# Reading a nanobody interface: ribonuclease P protein

Target, the ribonuclease P protein component from Atribacterota (possibly one domain of it): MMETLTRERDFARIFEEGKRIGIGPLRLFFYRREMGPVRVCFVGRSKKAVCRNRIRRRLREAFRVHYYPIWKDQPFDLVFVGDEGIASVEFPLLVRWMGELLGRVEQDG

Starting binder, a nanobody of 123 residues: DVQLVESGGGLVQPGGSLRLSCVASGFRVLFHVTGWVRQAPGKGLEWVSDIIGAGFTYYADSVKGRFAISRDNAKNTLYLQMNRLKPEDTAVYYCARHSVLLEWGLYRPEFIAGQGTQVTVSS

Computed backbone of the complex, before any changes:
């Protein structure tokens, strides 16, 4: 199972010391650790709780199915943040956007 | 340096097959959105196929069912198997990596491709 970011100080380190990139309604904040498995968090931005939950589920599923098998041992903290467009975008496009961002993380990290 | 080198093009009769190869260096194809685009004489670039993430593949409607993209991660190489070739498939085929570049908070797409390999389908 994917390890989840839960501690406030881990989030603070990502936002203060990490990097951020984006494409369309999808943003990715990341921080490289020295070692350990990938840790992830999925955030939906919307006024509506149902929409926030849908965004989180779509982001989690895209990462879990398409990227976690190859990213599981990469020493990164990753926070995926989706605006309301993530709730309705075609899933293949979401997967492609996520892949483009993750490729940049691998190149820069 | 990031580099992509295509090979395997040639002259083939309609209905024939070719297999293109693309050797990548300077990055690991496993971690990137990579695939193939082509340019027919006098036309712009046309997207052909991508292989994404854990090995999921996507195709343009014009090649679906005839072309198959694959990847050998140990050799850092992409392949495009092209079957039942038609004259309309005549083009220079490029292997490509798609990414993003964030500059001063602005999104800019980054596209890196090789020099291409010519495929000609003719009687």
């Amino acid at each position: 199972m994917m390890e989840t970011l839960t501690r406030e100080r881990d989030f603070a380190r990502i936002f203060e010391e990490g990097k951020r990139i984006g494409i369309g309604p999808l943003r990715l904040f990341f921080y490289r650790r020295e070692m350990g498995p990938v840790r992830v968090c999925f955030v939906g931005r919307s006024k509506k709780a149902v929409c926030r939950n849908r965004i989180r589920r779509r982001l989690r599923e895209a990462f879990r199915v398409h990227y976690y098998p190859i990213w599981k041992d990469q020493p990164f903290d990753l926070v995926f943040v989706g605006d309301e467009g993530i709730a309705s975008v075609e899933f293949p496009l979401l997967v492609r956007w996520m892949g483009e961002l993750l490729g940049r993380v691998e190149q820069d990290g | 340096d990031v580099q992509l080198v295509e090979s395997g093009g040639g002259l083939v009769q309609p209905g024939g097959s070719l297999r293109l190869s693309c050797v990548a260096s300077g990055f690991r194809v496993l971690f990137h959105v990579t695939g193939w685009v082509r340019q027919a004489p006098g036309k712009g670039l046309e997207w052909v196929s991508d292989i994404i993430g854990a090995g999921f593949t996507y195709y343009a409607d014009s090649v679906k069912g005839r072309f198959a993209i694959s990847r050998d991660n140990a050799k850092n190489t992409l392949y495009l198997q092209m079957n039942r070739l038609k004259p309309e498939d005549t083009a220079v085929y490029y292997c490509a990596r798609h990414s993003v570049l964030l500059e001063w908070g602005l999104y800019r797409p980054e596209f890196i491709a090789g020099q291409g390999t010519q495929v000609t389908v003719s009687s």

The site is mostly helical, taking in target residues from Val65 to Trp71 and from Pro92 to Gln107, along with Gln74 in a loop and a strand from Arg20 to Ile23. Numbering runs sequentially along each chain and follows no antibody scheme.

All structures and binding outcomes here are computed, not measured. Each step makes one mutation in the binder's parent sequence, meaning the best design so far, and is judged against it.

## 1. Gly53→Ala

Q: Suppose we can only afford variants that improve binding. Does Gly53→Ala qualify?

A: It doesn't; predicted binding drops sharply. Binder Gly53 lightly brushes target His66, Tyr67 and Ile70, and with alanine there the complex can no longer be modelled reliably. Glycine may allow a close approach or a backbone shape that even a methyl group upsets. Gly53 stays.

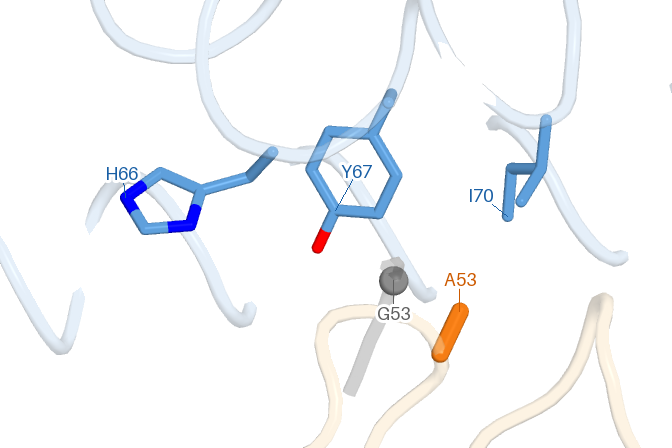
Gly53→Ala beside target His66, Tyr67 and Ile70, with the old residue in gray, the new one in orange and the target's residues in blue. These views use one predicted model apiece and draw its polar contacts as dashes; the text counts only contacts that most of the models share.

## 2. Leu102→Tyr

Q: Does Leu102→Tyr favour binding or disfavour it?

A: Neither, it seems; the prediction hardly moves. Binder Leu102 grazes Arg20 and Ile21 on the target strand, and tyrosine grazes only Arg20. The aromatic ring finds little to rest against at this edge, so the parent sequence keeps leucine.

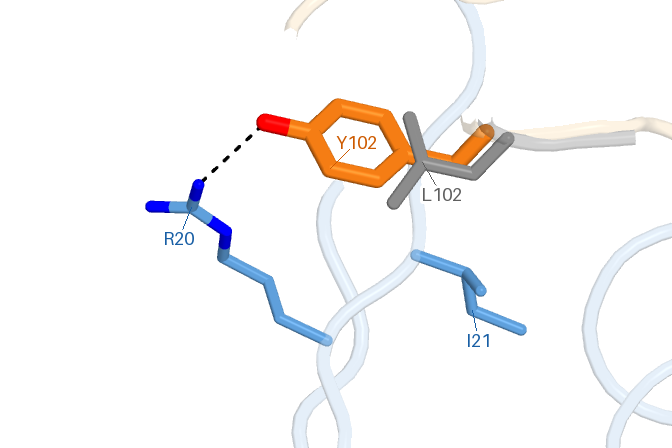
Leu102→Tyr near target Arg20 and Ile21.

## 3. Phe31→Ser

Q: Does Phe31→Ser reduce binding to the target?

A: Yes, it is predicted to reduce it greatly. Phe31, in the nanobody's first binding loop, lies against target Trp71, Gln74 and Glu106. The serine variant has no dependable placement on the target, probably because a small polar group cannot replace the ring's broad packing surface. Phe31 stays.

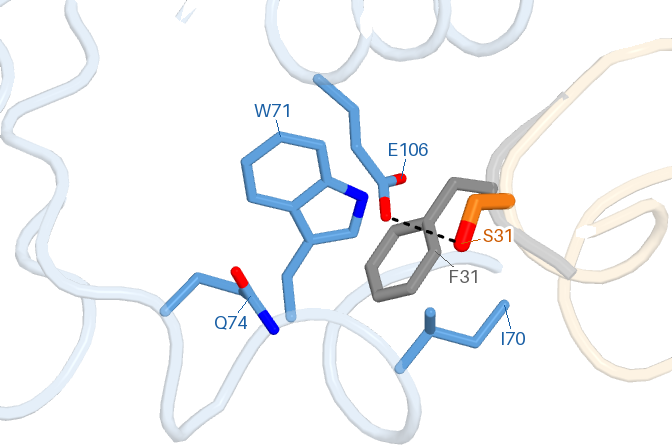
Phe31→Ser with target Ile70, Trp71, Gln74 and Glu106.

## 4. Leu102→Thr

Q: If only improvements are worth paying for, does Leu102→Thr make the cut?

A: It doesn't; computed binding is flat. The shorter, more polar threonine gives up leucine's faint contact with target Arg20 and Ile21 and makes no lasting contact of its own. Together with step 2, this suggests position 102 contributes little. Leucine remains.

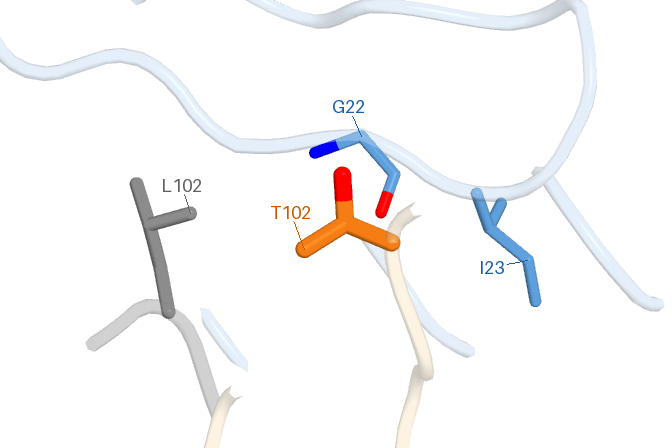
Leu102→Thr near target Gly22 and Ile23, with the old binder overlaid on the new pose.

## 5. Arg28→Tyr

Q: Does Arg28→Tyr help binding or hinder it?

A: Neither, by the prediction. Binder Arg28 forms a salt bridge with target Glu106, which tyrosine only skims. Meanwhile, binder Val100 gains packing against target Arg104. That gain may offset the loss, or the bridge may be worth little, as is common for exposed charge pairs. Arg28 stays.

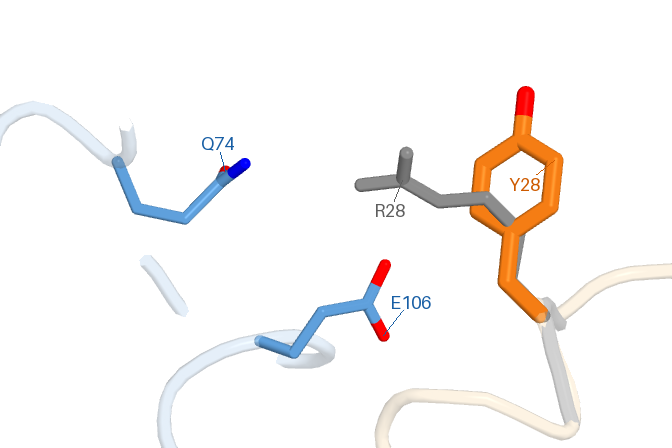
Arg28→Tyr with target Gln74 and Glu106.

## 6. Leu30→Lys

Q: Does Leu30→Lys reduce binding?

A: No, it increases predicted binding. Binder Leu30 packs against target Ile70, whereas lysine makes only glancing contact, so the contacts alone do not explain the gain. One possibility is that this position is partly exposed to water and suits a flexible, charged side chain. Lys30 enters the parent sequence.

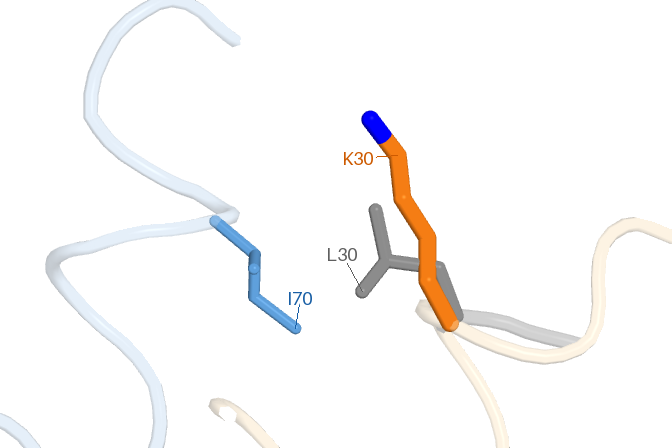
Leu30→Lys beside target Ile70.

## 7. Phe56→Tyr

Q: On a budget reserved for better binders, does Phe56→Tyr qualify?

A: It doesn't; modelled binding goes down. Binder Phe56 rests on target Val65 and His66, but tyrosine keeps only His66. New hydrogen bonds appear from binder Tyr58, His98 and Ser99 to the target's Pro92 backbone, Glu100 and Gln107, respectively, yet they do not rescue the variant. The added hydroxyl may sit poorly against a largely nonpolar patch. Phe56 stays.

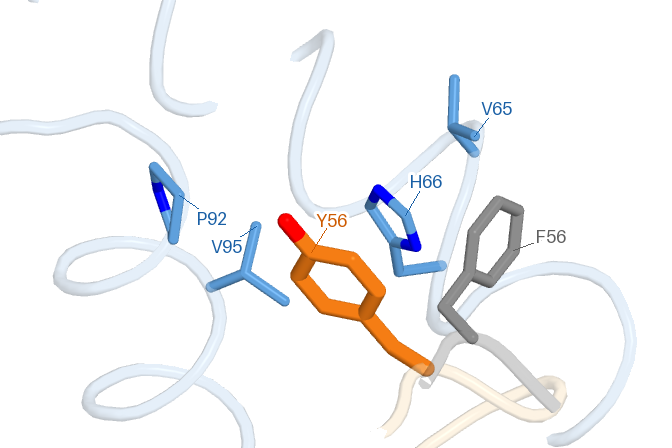
Phe56→Tyr with target Val65, His66, Pro92 and Val95.

## 8. Pro109→Arg

Q: Does Pro109→Arg favour binding or disfavour it?

A: It is predicted to favour it. Pro109, in the nanobody's third binding loop, has no consistent contact with the target. Arginine packs against target Ile23 and forms a salt bridge with Glu100, while binder His32 gains packing on target Gln107. These gains appear to outweigh the cost of bringing a positive charge near target Arg96. Arg109 is carried forward.

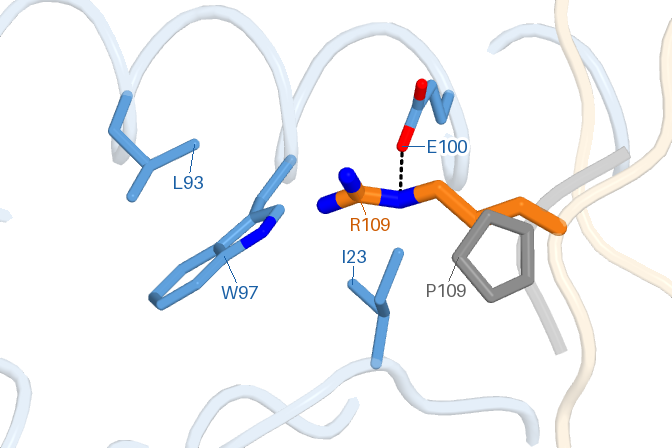
Pro109→Arg with target Ile23, Leu93, Trp97 and Glu100.

## 9. Phe31→Thr

Q: Does Phe31→Thr weaken binding?

A: Yes, computed binding falls a long way. Threonine packs against target Glu106 and hydrogen-bonds to it, but loses the ring's contacts with Trp71 and Gln74. Next door, binder His32 trades its hydrogen bond to Glu106 for one to the target's Gly103 backbone. Added packing of binder Lys30 on target Ile70 and binder His98 on target Glu100 is not enough. As with serine, the missing ring is the likely cause, and Phe31 stays.

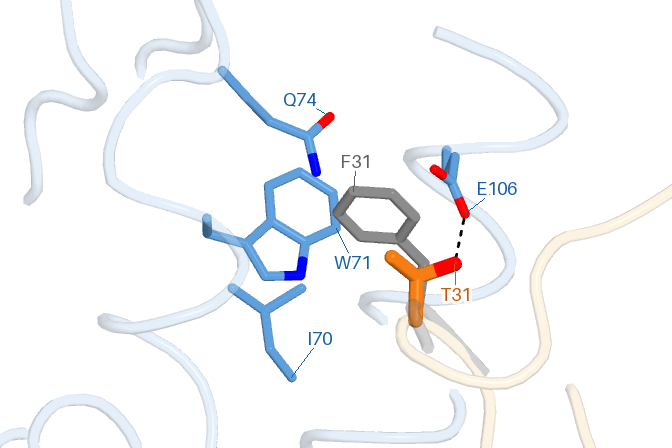
Phe31→Thr with target Ile70, Trp71, Gln74 and Glu106.

## 10. Ile52→Trp

Q: With room only for gains in binding, does Ile52→Trp earn a place?

A: It doesn't; predicted binding is far poorer. Binder Ile52 touches both helical stretches of the target, at Tyr67 and Arg96. Tryptophan packs against Tyr67 and Val95 and hydrogen-bonds to Tyr67, but leaves Arg96, and binder Phe56 comes away from target Val65. The large ring probably disturbs a fit that suits a compact side chain. Ile52 stays.

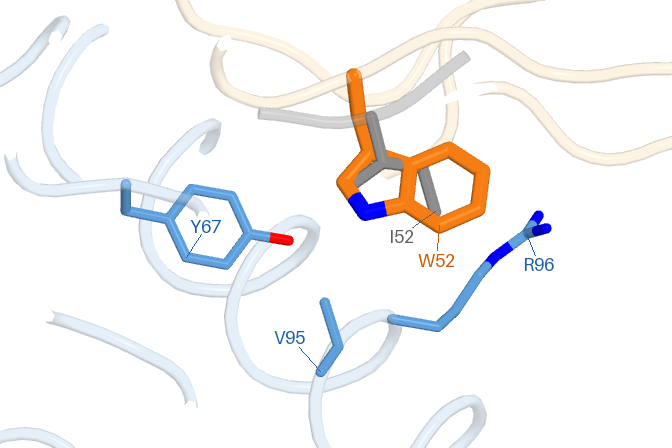
Ile52→Trp with target Tyr67, Val95 and Arg96.

## 11. Arg109→Trp

Q: Does Arg109→Trp work for binding or against it?

A: Strongly against it, in the prediction. Tryptophan finds no stable partner, so the salt bridge to target Glu100 and the packing on Ile23 both go. Binder His32, Ile52 and Phe56 also lose packing on target Gln107, Tyr67 and Val65, respectively, and new contacts with target Ile70 and Val95 fail to compensate. Since proline also does worse than arginine, reach combined with positive charge seems to be what counts. Arg109 stays.

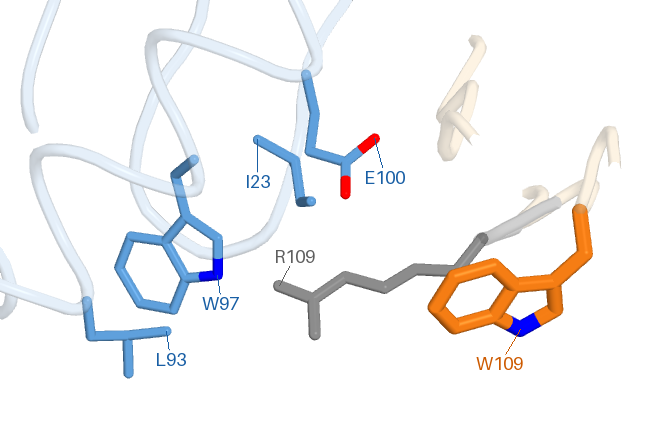
Arg109→Trp with target Ile23, Leu93, Trp97 and Glu100.

## 12. Tyr58→Trp

Q: Does Tyr58→Trp reduce binding to the target?

A: No, modelled binding holds. Binder Tyr58 lies against target Pro92, and tryptophan extends this to Leu93 and Arg96. Binder Ala54 gains packing on target His66, while binder Phe56 exchanges target Val65 for Pro92. The wider contact brings no clear benefit, so the parent sequence is unchanged.

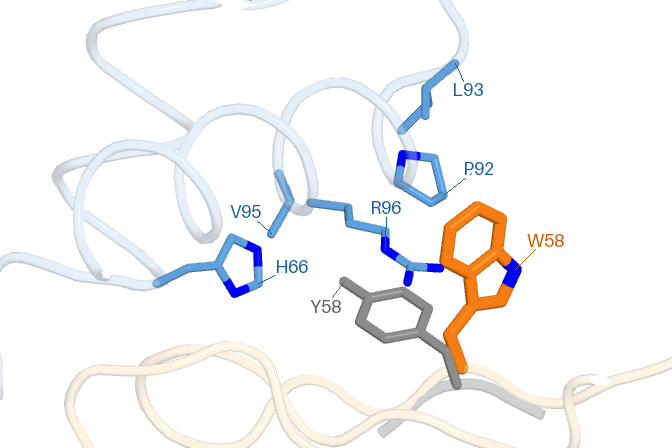
Tyr58→Trp with target His66, Pro92, Leu93, Val95 and Arg96.

## 13. Lys30→Leu

Q: If we fund only stronger binders, does Lys30→Leu qualify?

A: It doesn't; expected binding goes down. Restoring leucine turns a light touch on target Ile70 back into packing, while binder Phe56 loses contact with target Val65. This agrees with step 6, now with Arg109 present: closer contact with Ile70 need not make a better design. Lys30 stays.

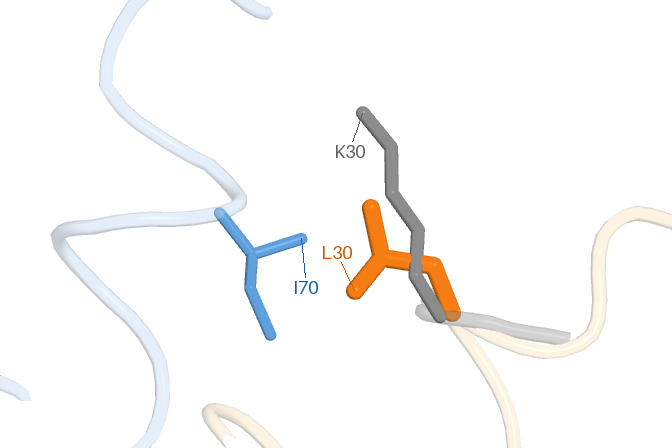
Lys30→Leu beside target Ile70.

## 14. Lys30→Tyr

Q: Does Lys30→Tyr favour binding or disfavour it?

A: It is computed to disfavour it. Tyrosine settles against target Ile70, which lysine hardly reaches, and binder Phe31 gains contact there too. Both leucine and tyrosine thus pack more closely and fare worse, hinting that lysine's charge or its ease in water matters more. Lys30 is kept.

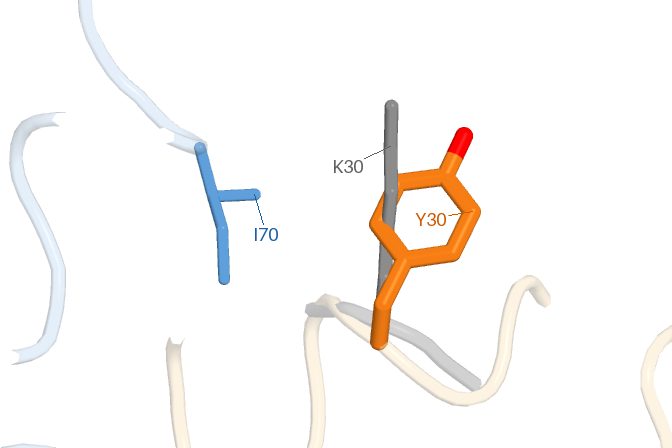
Lys30→Tyr beside target Ile70.

## 15. Tyr58→Leu

Q: Does Tyr58→Leu lower binding?

A: No, predicted binding rises. Leucine packs against target Arg96 in place of Pro92. Binder Ala54 gains packing on target His66, and binder Phe56 moves from target Val65 to Pro92 and Val95. Tryptophan produces much of this in step 12 without a gain, but not the contact between Phe56 and Val95. The smaller leucine may give that neighbouring ring room to settle. Leu58 joins the parent sequence.

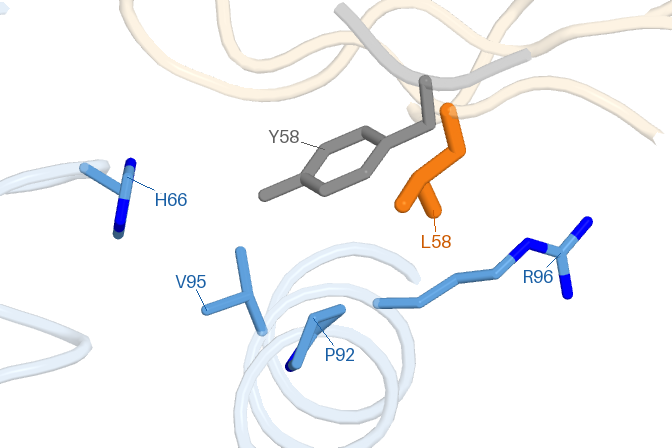
Tyr58→Leu with target His66, Pro92, Val95 and Arg96.

## 16. Tyr107→Leu

Q: Our budget covers only improved binding. Does Tyr107→Leu qualify?

A: It doesn't; computed binding declines. In the parent sequence, Tyr107 lies along target Ile21 and Gly22 and hydrogen-bonds to the backbone of Arg20. Leucine packs against Gly22 and Ile23, but its side chain cannot form a hydrogen bond. Binder Val100 also shifts from target Ile23 to Glu100. Losing the bond to the strand plausibly contributes to the decline, and Tyr107 stays.

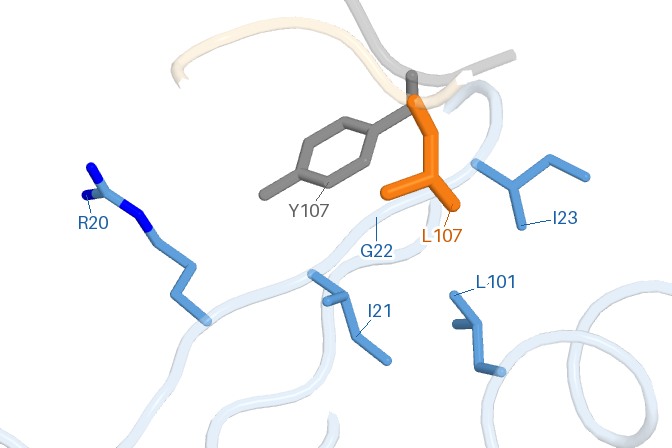
Tyr107→Leu with target Arg20, Ile21, Gly22, Ile23 and Leu101.

## The best design

The top-ranked variant carries Leu30→Lys/Tyr58→Leu/Pro109→Arg. It is predicted to bind far better than the starting nanobody, and its interface is modelled with confidence.

Final sequence: DVQLVESGGGLVQPGGSLRLSCVASGFRVKFHVTGWVRQAPGKGLEWVSDIIGAGFTLYADSVKGRFAISRDNAKNTLYLQMNRLKPEDTAVYYCARHSVLLEWGLYRREFIAGQGTQVTVSS

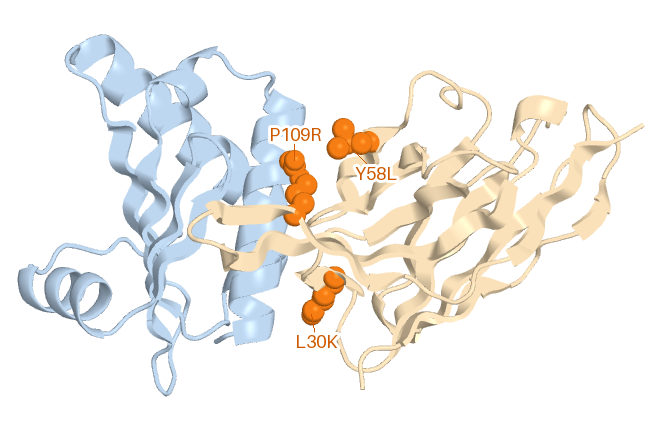
The whole final complex, with the target in pale blue, the binder in pale orange and the side chains that differ from the start as orange spheres.

## What this target wants from a binder

Against the target's helices, the predictions favour well-fitted nonpolar side chains. Binder position 31 does best with a phenylalanine ring against target Trp71, Gln74 and Glu106. Position 52 suits a compact isoleucine on target Tyr67 and Arg96, with glycine beside it at 53. Phenylalanine at 56 and leucine at 58 together cover target His66, Pro92, Val95 and Arg96.

Around this core, they favour arginine at binder position 109 to pair with target Glu100, tyrosine at 107 to bond to the target strand, and lysine at 30, although contacts do not explain that last preference. The final model also has salt bridges from binder Asp50 to target Arg96 and from binder Glu110 to target Arg104, which no step tests. Binder positions 28 and 102 tolerate the replacements tried.

The predictions argue against small polar residues at 31, added bulk at 52 or 53, a hydroxyl on the ring at 56, leucine or tyrosine at 30, leucine at 107 and tryptophan at 109. Extra contacts alone are a poor guide here, since several variants gain them and still rank lower.